# Designing a nanobody against a crossover junction endodeoxyribonuclease

The surface this nanobody covers is one face of a helix and the strands and loops beside it. It belongs to a crossover junction endodeoxyribonuclease, or possibly one domain of it, from an unclassified Caudoviricetes phage. All structures and effects here are computational: prediction, not experiment, decides each outcome.

Target sequence: MTIEFTVPYPVRKSAWTKRYGFNAYWAGKKPCVRAADARDLEALVRLCLRQQGIPVRLFEKPVTISFWHNTRMDIDNHAAIEKMTVDAIKGWLLRNDDRRHYREKHSFFHDENYMRVVISDEA

Starting nanobody: EVQLQASGGGLVQAGGSLRLSCAASRSDTEILLMGWYRQAPGKQRELVASIFVGGLTYYPDSVKGRFAISRDNAENTVYLQMNSLKPEDTAVYYCNTYVGVTEEFWGQGTQVTVSS

In silico complex, binder last:
């Protein structure tokens, strides 16, 4: 089974990287600000799932999740965005994000004005 | 508080076209997402099109290729161009918005009736 969805960037893409990029996630933000930023991204992801007609359906086999980004950050600096995205799909597409349920993560660049997310249990 | 004013519904023959519009009252916060839903008698309300502030759109398969959503961010207005209408498109059409990711607002419906 393969599920795909997209998450649009804000009008100013720099707002995405300044709020959710690796440096922003680990920088000296107050814990309450970091928690609020995480909740906002997770809410956006769940809104995208609903608006794109993605049914609540937990994968029963271990999954690979692939991400496509179009930002100026180095590829590894998307880890916080990817973590918050996976947190948002728990209870919707994933039962849990431990190694028994989520085996592989792949990160790519693309040229589209959104983040693309593909979840698959196919070899 | 966002108030939504929908218009453009009516009676049309199968194969015809209609254009719906929905103006949102001015908001201090960006209107993130605007969309159209429809509900036929005895059925659940279903999404027919949505558009994010940056222009990313979504359509279910039942209307893809026939319906086109667009928005005017300066006027906070969303449009739905409905082409190649079928009797199964008969429903009350509702616009809605999200202000940020948390606040959802609904307009009053407009009736669309497609006769064979």
């Amino acid at each position: 089974m393969t599920i795909e969805f997209t998450v649009p960037y804000p009008v100013r893409k720099s707002a995405w990287t300044k709020r959710y990029g690796f440096n922003a996630y680990w920088a000296g933000k107050k814990p309450c600000v970091r928690a609020a930023d995480a909740r906002d991204l997770e809410a956006l992801v769940r809104l995208c799932l609903r608006q794109q007609g993605i049914p609540v359906r937990l994968f029963e086999k271990p999954v690979t999740i692939s991400f496509w980004h179009n930002t100026r950050m180095d590829i590894d600096n998307h880890a916080a965005i990817e973590k918050m995205t996976v947190d948002a799909i728990k209870g919707w597409l994933l039962r849990n994000d431990d190694r028994r349920h989520y085996r592989e993560k792949h990160s790519f660049f693309h040229d589209e004005n959104y983040m693309r997310v593909v979840i698959s249990d196919e070899a | 508080e966002v108030q939504l004013q929908a218009s453009g519904g009516g009676l049309v023959q199968a194969g015809g076209s209609l254009r719906l519009s929905c103006a949102a009252s001015r908001s201090d916060t960006e209107i993130l997402l605007m969309g159209w839903y429809r509900q036929a008698p005895g059925k659940q309300r279903e999404l027919v099109a949505s558009i994010f502030v940056g222009g990313l759109t979504y359509y279910p398969d039942s209307v893809k290729g026939r319906f086109a959503i667009s928005r005017d961010n300066a006027e906070n207005t969303v449009y739905l161009q409905m082409n190649s209408l079928k009797p199964e498109d008969t429903a009350v059409y509702y616009c809605n918005t999200y202000v940020g990711v948390t606040e959802e607002f609904w307009g009053q419906g407009t009736q669309v009736t497609v006769s064979s």

Numbering is sequential along each chain, not by an antibody scheme. At the start, the nanobody's CDR1 and CDR3 loops meet the target helix around Leu44 and Leu47, CDR2 covers target Pro8, and framework Tyr37 hydrogen-bonds to target Gln51.

Every replacement is in the nanobody, and target residues are marked as such. Each variant is made from and compared with the working design, the best so far, and is carried forward only if it improves on it.

## Glu30Leu + Gly54Met + Tyr98Leu + Val101Ile

What do these replacements do to the predicted strength of the complex? They weaken it greatly, leaving no reliable pose. In CDR3, Tyr98 had packed against target Leu47 and hydrogen-bonded to target Arg50, a bond leucine's side chain cannot make. That loss may matter, but the other replacements could too.

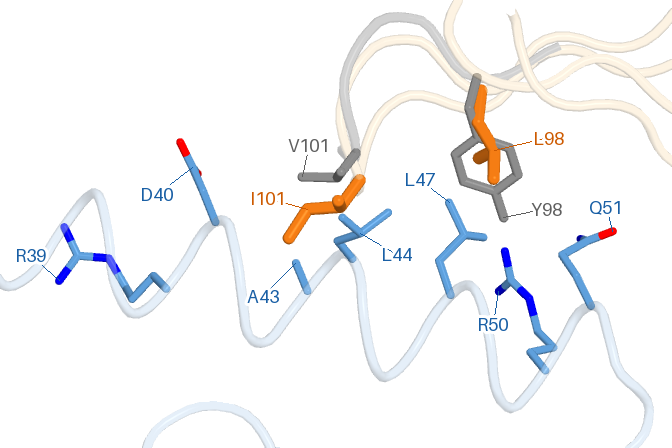
Val101Ile and Tyr98Leu laid onto the earlier pose near target Leu44, Leu47 and Arg50, with old side chains gray, new ones orange and target residues blue. Dashes in these pictures mark polar contacts in a single prediction; only those that persist from model to model count as bonds in the text.

## Leu56Pro + Tyr58Phe

If I introduce this CDR2 pair, does predicted binding go down? Yes, it drops. Phe58 keeps tyrosine's packing against target Gln51 and Gln52. Pro56 still meets target Pro8 but loses leucine's contact with target Tyr114, which makes the short, rigid proline the likelier cause.

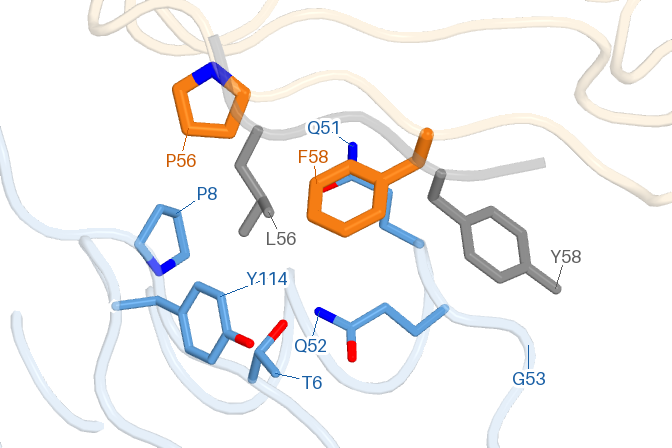
Leu56Pro and Tyr58Phe with target Pro8, Gln51, Gln52 and Tyr114.

## Leu32Tyr + Val101Pro

Might this variant be expected to bind more poorly? No; it should bind better, and it becomes the working design. In CDR1, Leu32 only grazed the target helix, whereas Tyr32 packs against target Pro8 and Leu44 and hydrogen-bonds to that proline's backbone. A ring with a polar tip seems suited to bridging helix and strand.

Pro101 keeps valine's contacts with target Ala43 and Leu44 and adds target Asp40. Nanobody Ser50 also gains a bond to the backbone of target Gln51, while Phe52 gains packing on target Gln51 and Gln52.

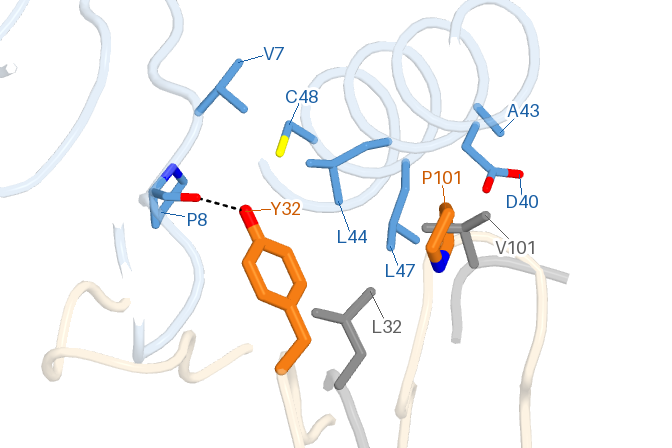
Leu32Tyr and Val101Pro with target Pro8, Asp40, Ala43 and Leu44.

## Ser50Thr + Phe52Ile + Leu56Phe + Tyr58Ser

In which direction do these replacements push predicted binding? Steeply downward, with no dependable pose. Phe52 had spanned target Pro8, Cys48, Gln51 and Gln52, and Tyr58 had covered the helix end. Removing both rings probably strips much of CDR2's packing, though no single replacement can be blamed.

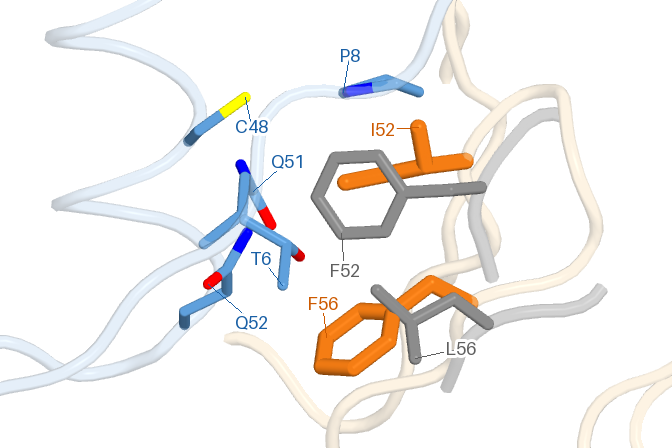
Phe52Ile and Leu56Phe with target Pro8, Cys48, Gln51 and Gln52.

## Glu30Asp + Tyr98Leu + Pro101Asn + Thr102Ile

What does this set do to the modelled strength of the complex? It weakens it greatly, and the nanobody shifts. Leu98 loses the bond to target Arg50, Asn101 retains only target Leu44, and the shorter Asp30 hardly reaches target Val11. Ile102 gains packing on target Asp40, apparently too little to compensate.

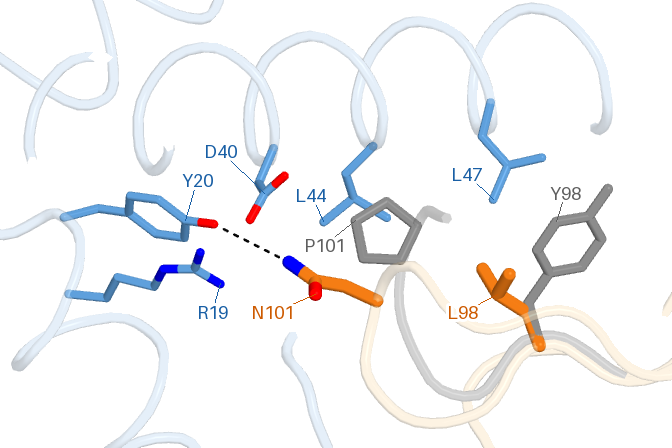
Pro101Asn and Tyr98Leu, with the old binder laid onto the new pose, near target Asp40, Leu44 and Leu47.

## Tyr58Phe + Thr102Tyr

If I introduce these, does computed binding go down? No, it holds about steady, and the working design stays. Phe58 preserves the packing on target Gln51, Gln52 and Gly53, suggesting the hydroxyl is dispensable. Tyr102 rests on target Ala43, which threonine only brushed. Elsewhere, nanobody Glu30 gains a bond to the target backbone and Ser50 loses one.

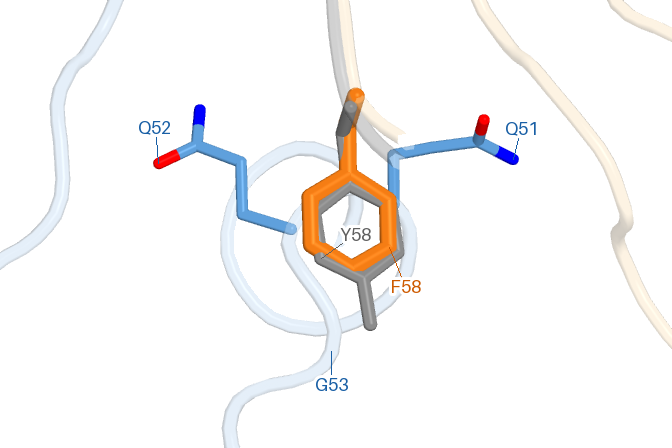
Tyr58Phe with target Gln51, Gln52 and Gly53.

## Tyr32Phe + Pro101Arg

Might this variant be expected to bind more poorly? Yes, far poorer binding is expected, and no convincing pose emerges. Phe32 lacks the hydroxyl for bonding to target Pro8's backbone. Arg101 brings a long, charged chain where compact proline lay on target Ala43 and Leu44. Either could be responsible.

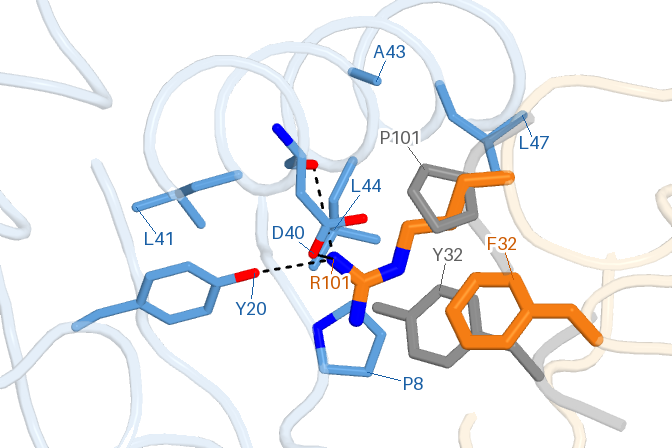
Tyr32Phe and Pro101Arg with target Pro8, Asp40, Ala43 and Leu44.

## Tyr32Leu + Phe52Asn

In which direction does this pair push predicted binding? Sharply downward. Leu32 loses target Pro8 and scarcely meets target Leu44, while Asn52 keeps only target Pro8. The pose moves, and nanobody Tyr37 and Ser50's backbone-directed bond both let go of target Gln51. The two rings may together hold the nanobody in register.

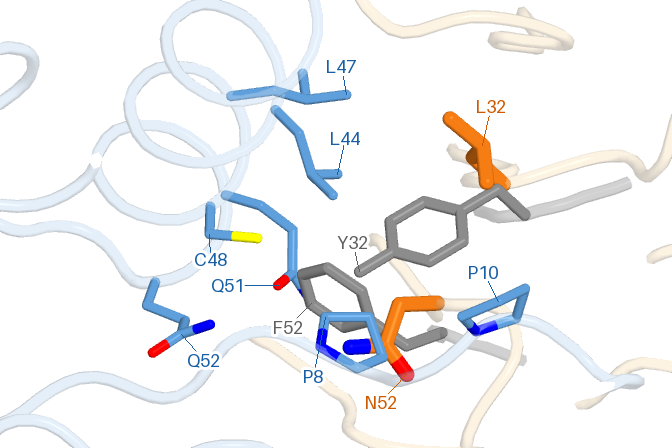
Tyr32Leu and Phe52Asn with target Pro8, Leu44, Cys48 and Gln51.

## Leu56Lys + Thr102Asp

What do these do to the predicted strength of the complex? They weaken it severely, leaving no trustworthy pose. Leu56 and Thr102 had only skimmed the target, so lost contacts explain little. Asp102 might be repelled by target Asp40, or lysine's charge may sit badly near target Pro8.

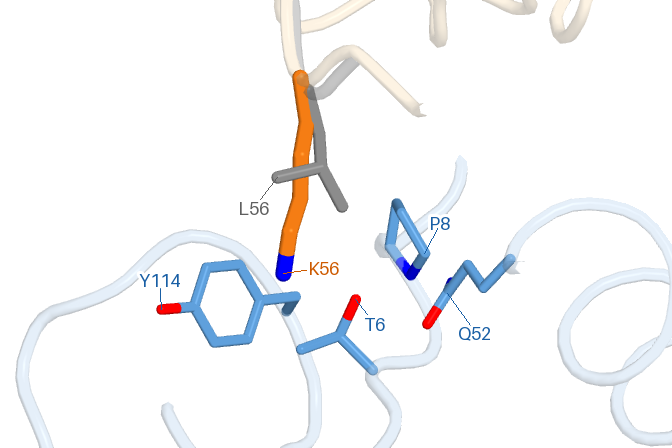
Leu56Lys laid onto the earlier pose near target Thr6, Pro8, Gln52 and Tyr114.

## Glu30Tyr + Leu33Phe + Tyr58Phe + Pro101Gly

If I introduce this set, does modelled binding go down? Yes, it drops a long way, and the pose becomes uncertain. Phe33 may crowd target Leu47 and Gln51, where leucine fitted, and Gly101 gives up proline's rigidity and its packing surface against the helix. Tyr30's part is unclear.

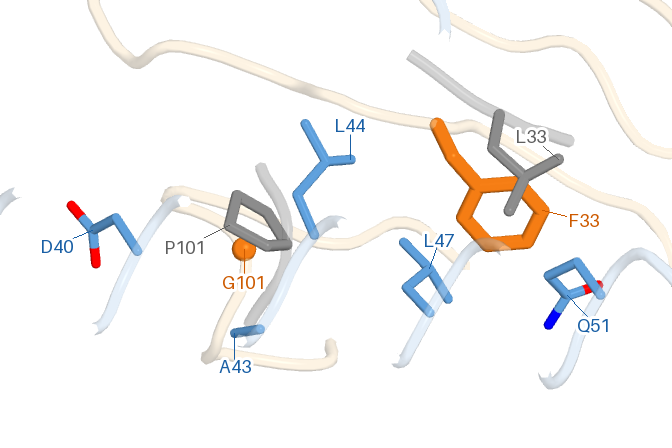
Leu33Phe and Pro101Gly with target Ala43, Leu44, Leu47 and Gln51.

## Leu33Trp + Pro101Trp

Might this variant be expected to bind more poorly? Yes, much more poorly, with no settled pose. Leu33 and Pro101 both lay directly against the target helix, so there may be no room for tryptophan at one or both positions.

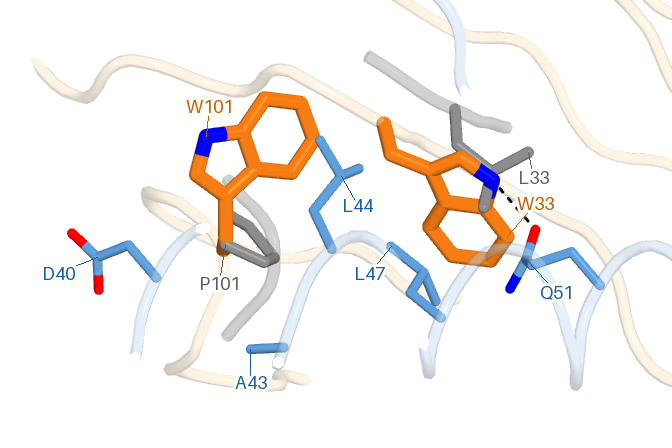
Leu33Trp and Pro101Trp with target Ala43, Leu44, Leu47 and Gln51.

## Leu33Thr + Val53Ile + Gly54Asn + Tyr58Phe

In which direction do these push predicted binding? Upward, and all are carried forward. Thr33 keeps leucine's packing on target Leu47 and Gln51 and adds a hydrogen bond to that glutamine. The larger Ile53 packs against target Val11, which valine only grazed.

Where glycine made no lasting contact, Asn54 lies on target Pro8 and bonds to the backbone of target Asn113. Phe58's contacts narrow to target Gln52. The new polar bonds plausibly help, but the gain belongs to the set.

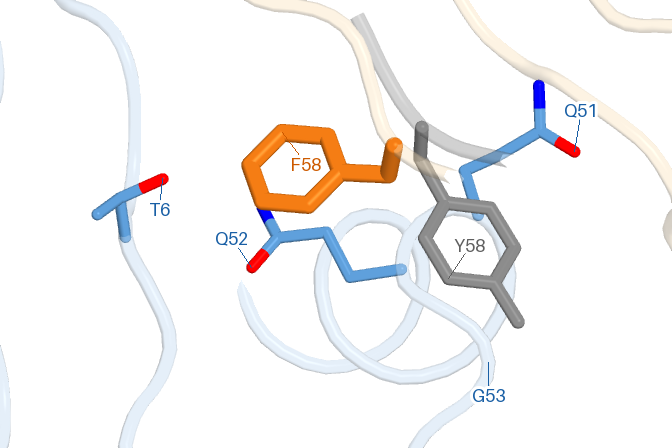
Tyr58Phe with target Thr6, Gln51, Gln52 and Gly53.

## Asp28Ile + Thr102Tyr

What does this pair do to the computed strength of the complex? It strengthens it, giving a new working design. Position 28 makes no consistent target contact before or after. Tyr102, reaching much farther than threonine, packs on target Asp40 and Ala43 and hydrogen-bonds to target Asp40 and the backbone of target Arg39.

Those bonds were absent when Thr102Tyr appeared in the earlier, neutral variant. Its value may therefore depend on context, and Ile28 could contribute indirectly.

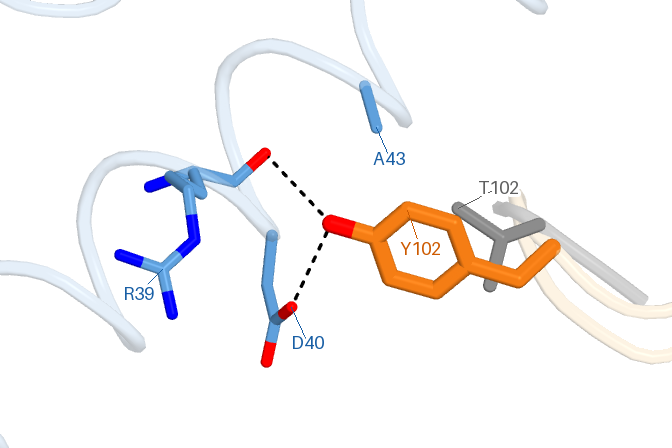
Thr102Tyr with target Arg39, Asp40 and Ala43.

## Ser50Met + Leu56Pro

If I introduce these, does predicted binding go down? Yes, it falls steeply, and no reliable pose remains. Ser50 sat against target Gln51 and bonded to its backbone; methionine is bulkier and has no hydroxyl. Proline also displaces the leucine that packed on target Tyr114.

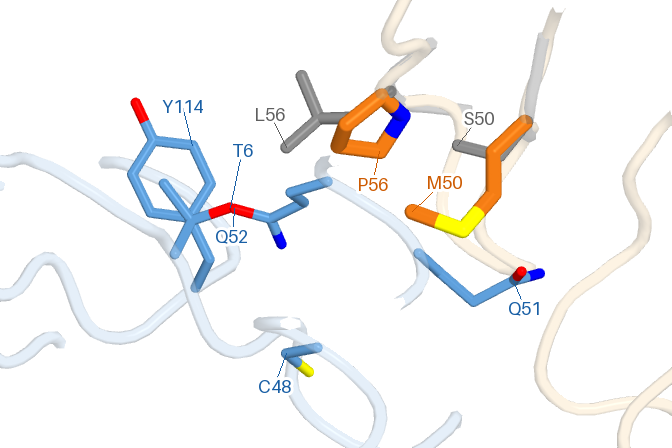
Ser50Met and Leu56Pro laid onto the earlier pose near target Gln51, Gln52 and Tyr114.

## Ser50Asn + Leu56Pro

Might this variant be expected to bind more poorly? Yes, poorer binding is expected. Asn50 bonds to target Gln51, but no longer to its backbone, and Pro56 hardly reaches target Tyr114. Nanobody Thr33 loses target Gln51, and Asn54 loses target Pro8. Since the previous variant shares Pro56 and fares worse, position 50 seems to tolerate asparagine better than methionine.

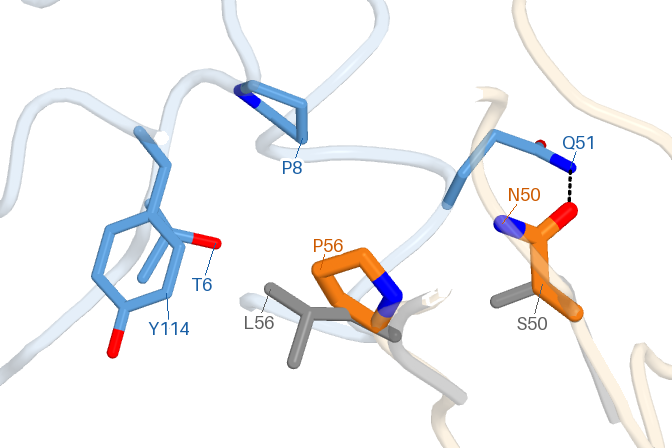
Ser50Asn and Leu56Pro with target Pro8, Gln51 and Tyr114.

## Thr33Ile + Gly35Leu

In which direction does this CDR1 pair push modelled binding? Far downward, with no credible pose. Isoleucine cannot repeat Thr33's hydrogen bond to target Gln51, though leucine worked here earlier without one. Leu35 adds bulk where glycine just brushed that glutamine, so crowding is a plausible cause.

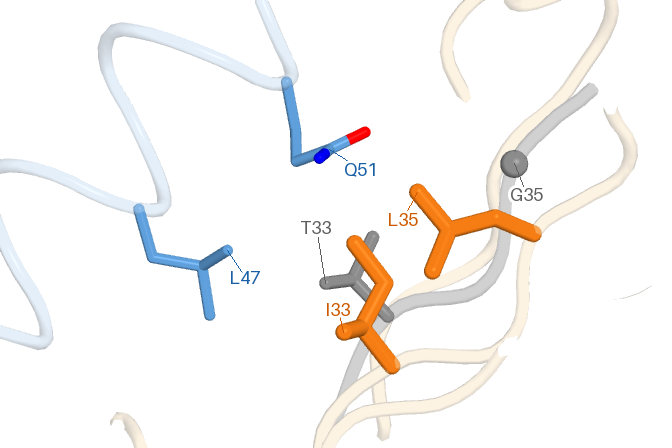
Thr33Ile and Gly35Leu with target Leu47 and Gln51.

## What the target wants from a binder

The best design carries Asp28Ile + Leu32Tyr + Leu33Thr + Val53Ile + Gly54Asn + Tyr58Phe + Val101Pro + Thr102Tyr. It is predicted to bind far better than the start, with a confidently modelled interface.

Final nanobody: EVQLQASGGGLVQAGGSLRLSCAASRSITEIYTMGWYRQAPGKQRELVASIFINGLTFYPDSVKGRFAISRDNAENTVYLQMNSLKPEDTAVYYCNTYVGPYEEFWGQGTQVTVSS

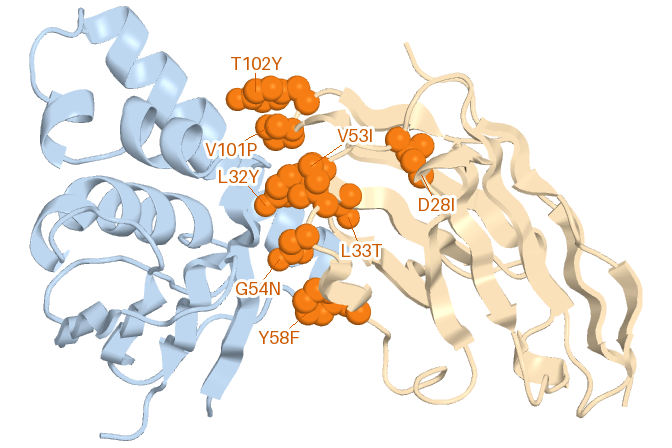
The whole final complex, target pale blue and nanobody pale orange, with side chains that differ from the start as orange spheres.

The predictions favor aromatic rings at nanobody positions 32 and 52, linking target Pro8 to the helix, with Tyr32 also bonding to the target backbone. Around target Gln51 they favor hydrogen-bonding partners: small Thr33 and Ser50, and framework Tyr37.

Along the helix, they favor nanobody Tyr98 against target Leu47, compact Pro101 against target Ala43 and Leu44, and Tyr102 reaching target Asp40. In CDR2, hydrophobic Ile53 and Leu56 cover target Val11 and Tyr114, polar Asn54 meets the target backbone, and either ring tried at 58 serves against target Gln52.

The models argue against bulky rings at 33 or 101, larger side chains at 35 or 50, proline at 56, new charges at 56 or 102, and removing the rings at 32, 52 or 98. Because replacements always come in groups, these preferences remain inferences.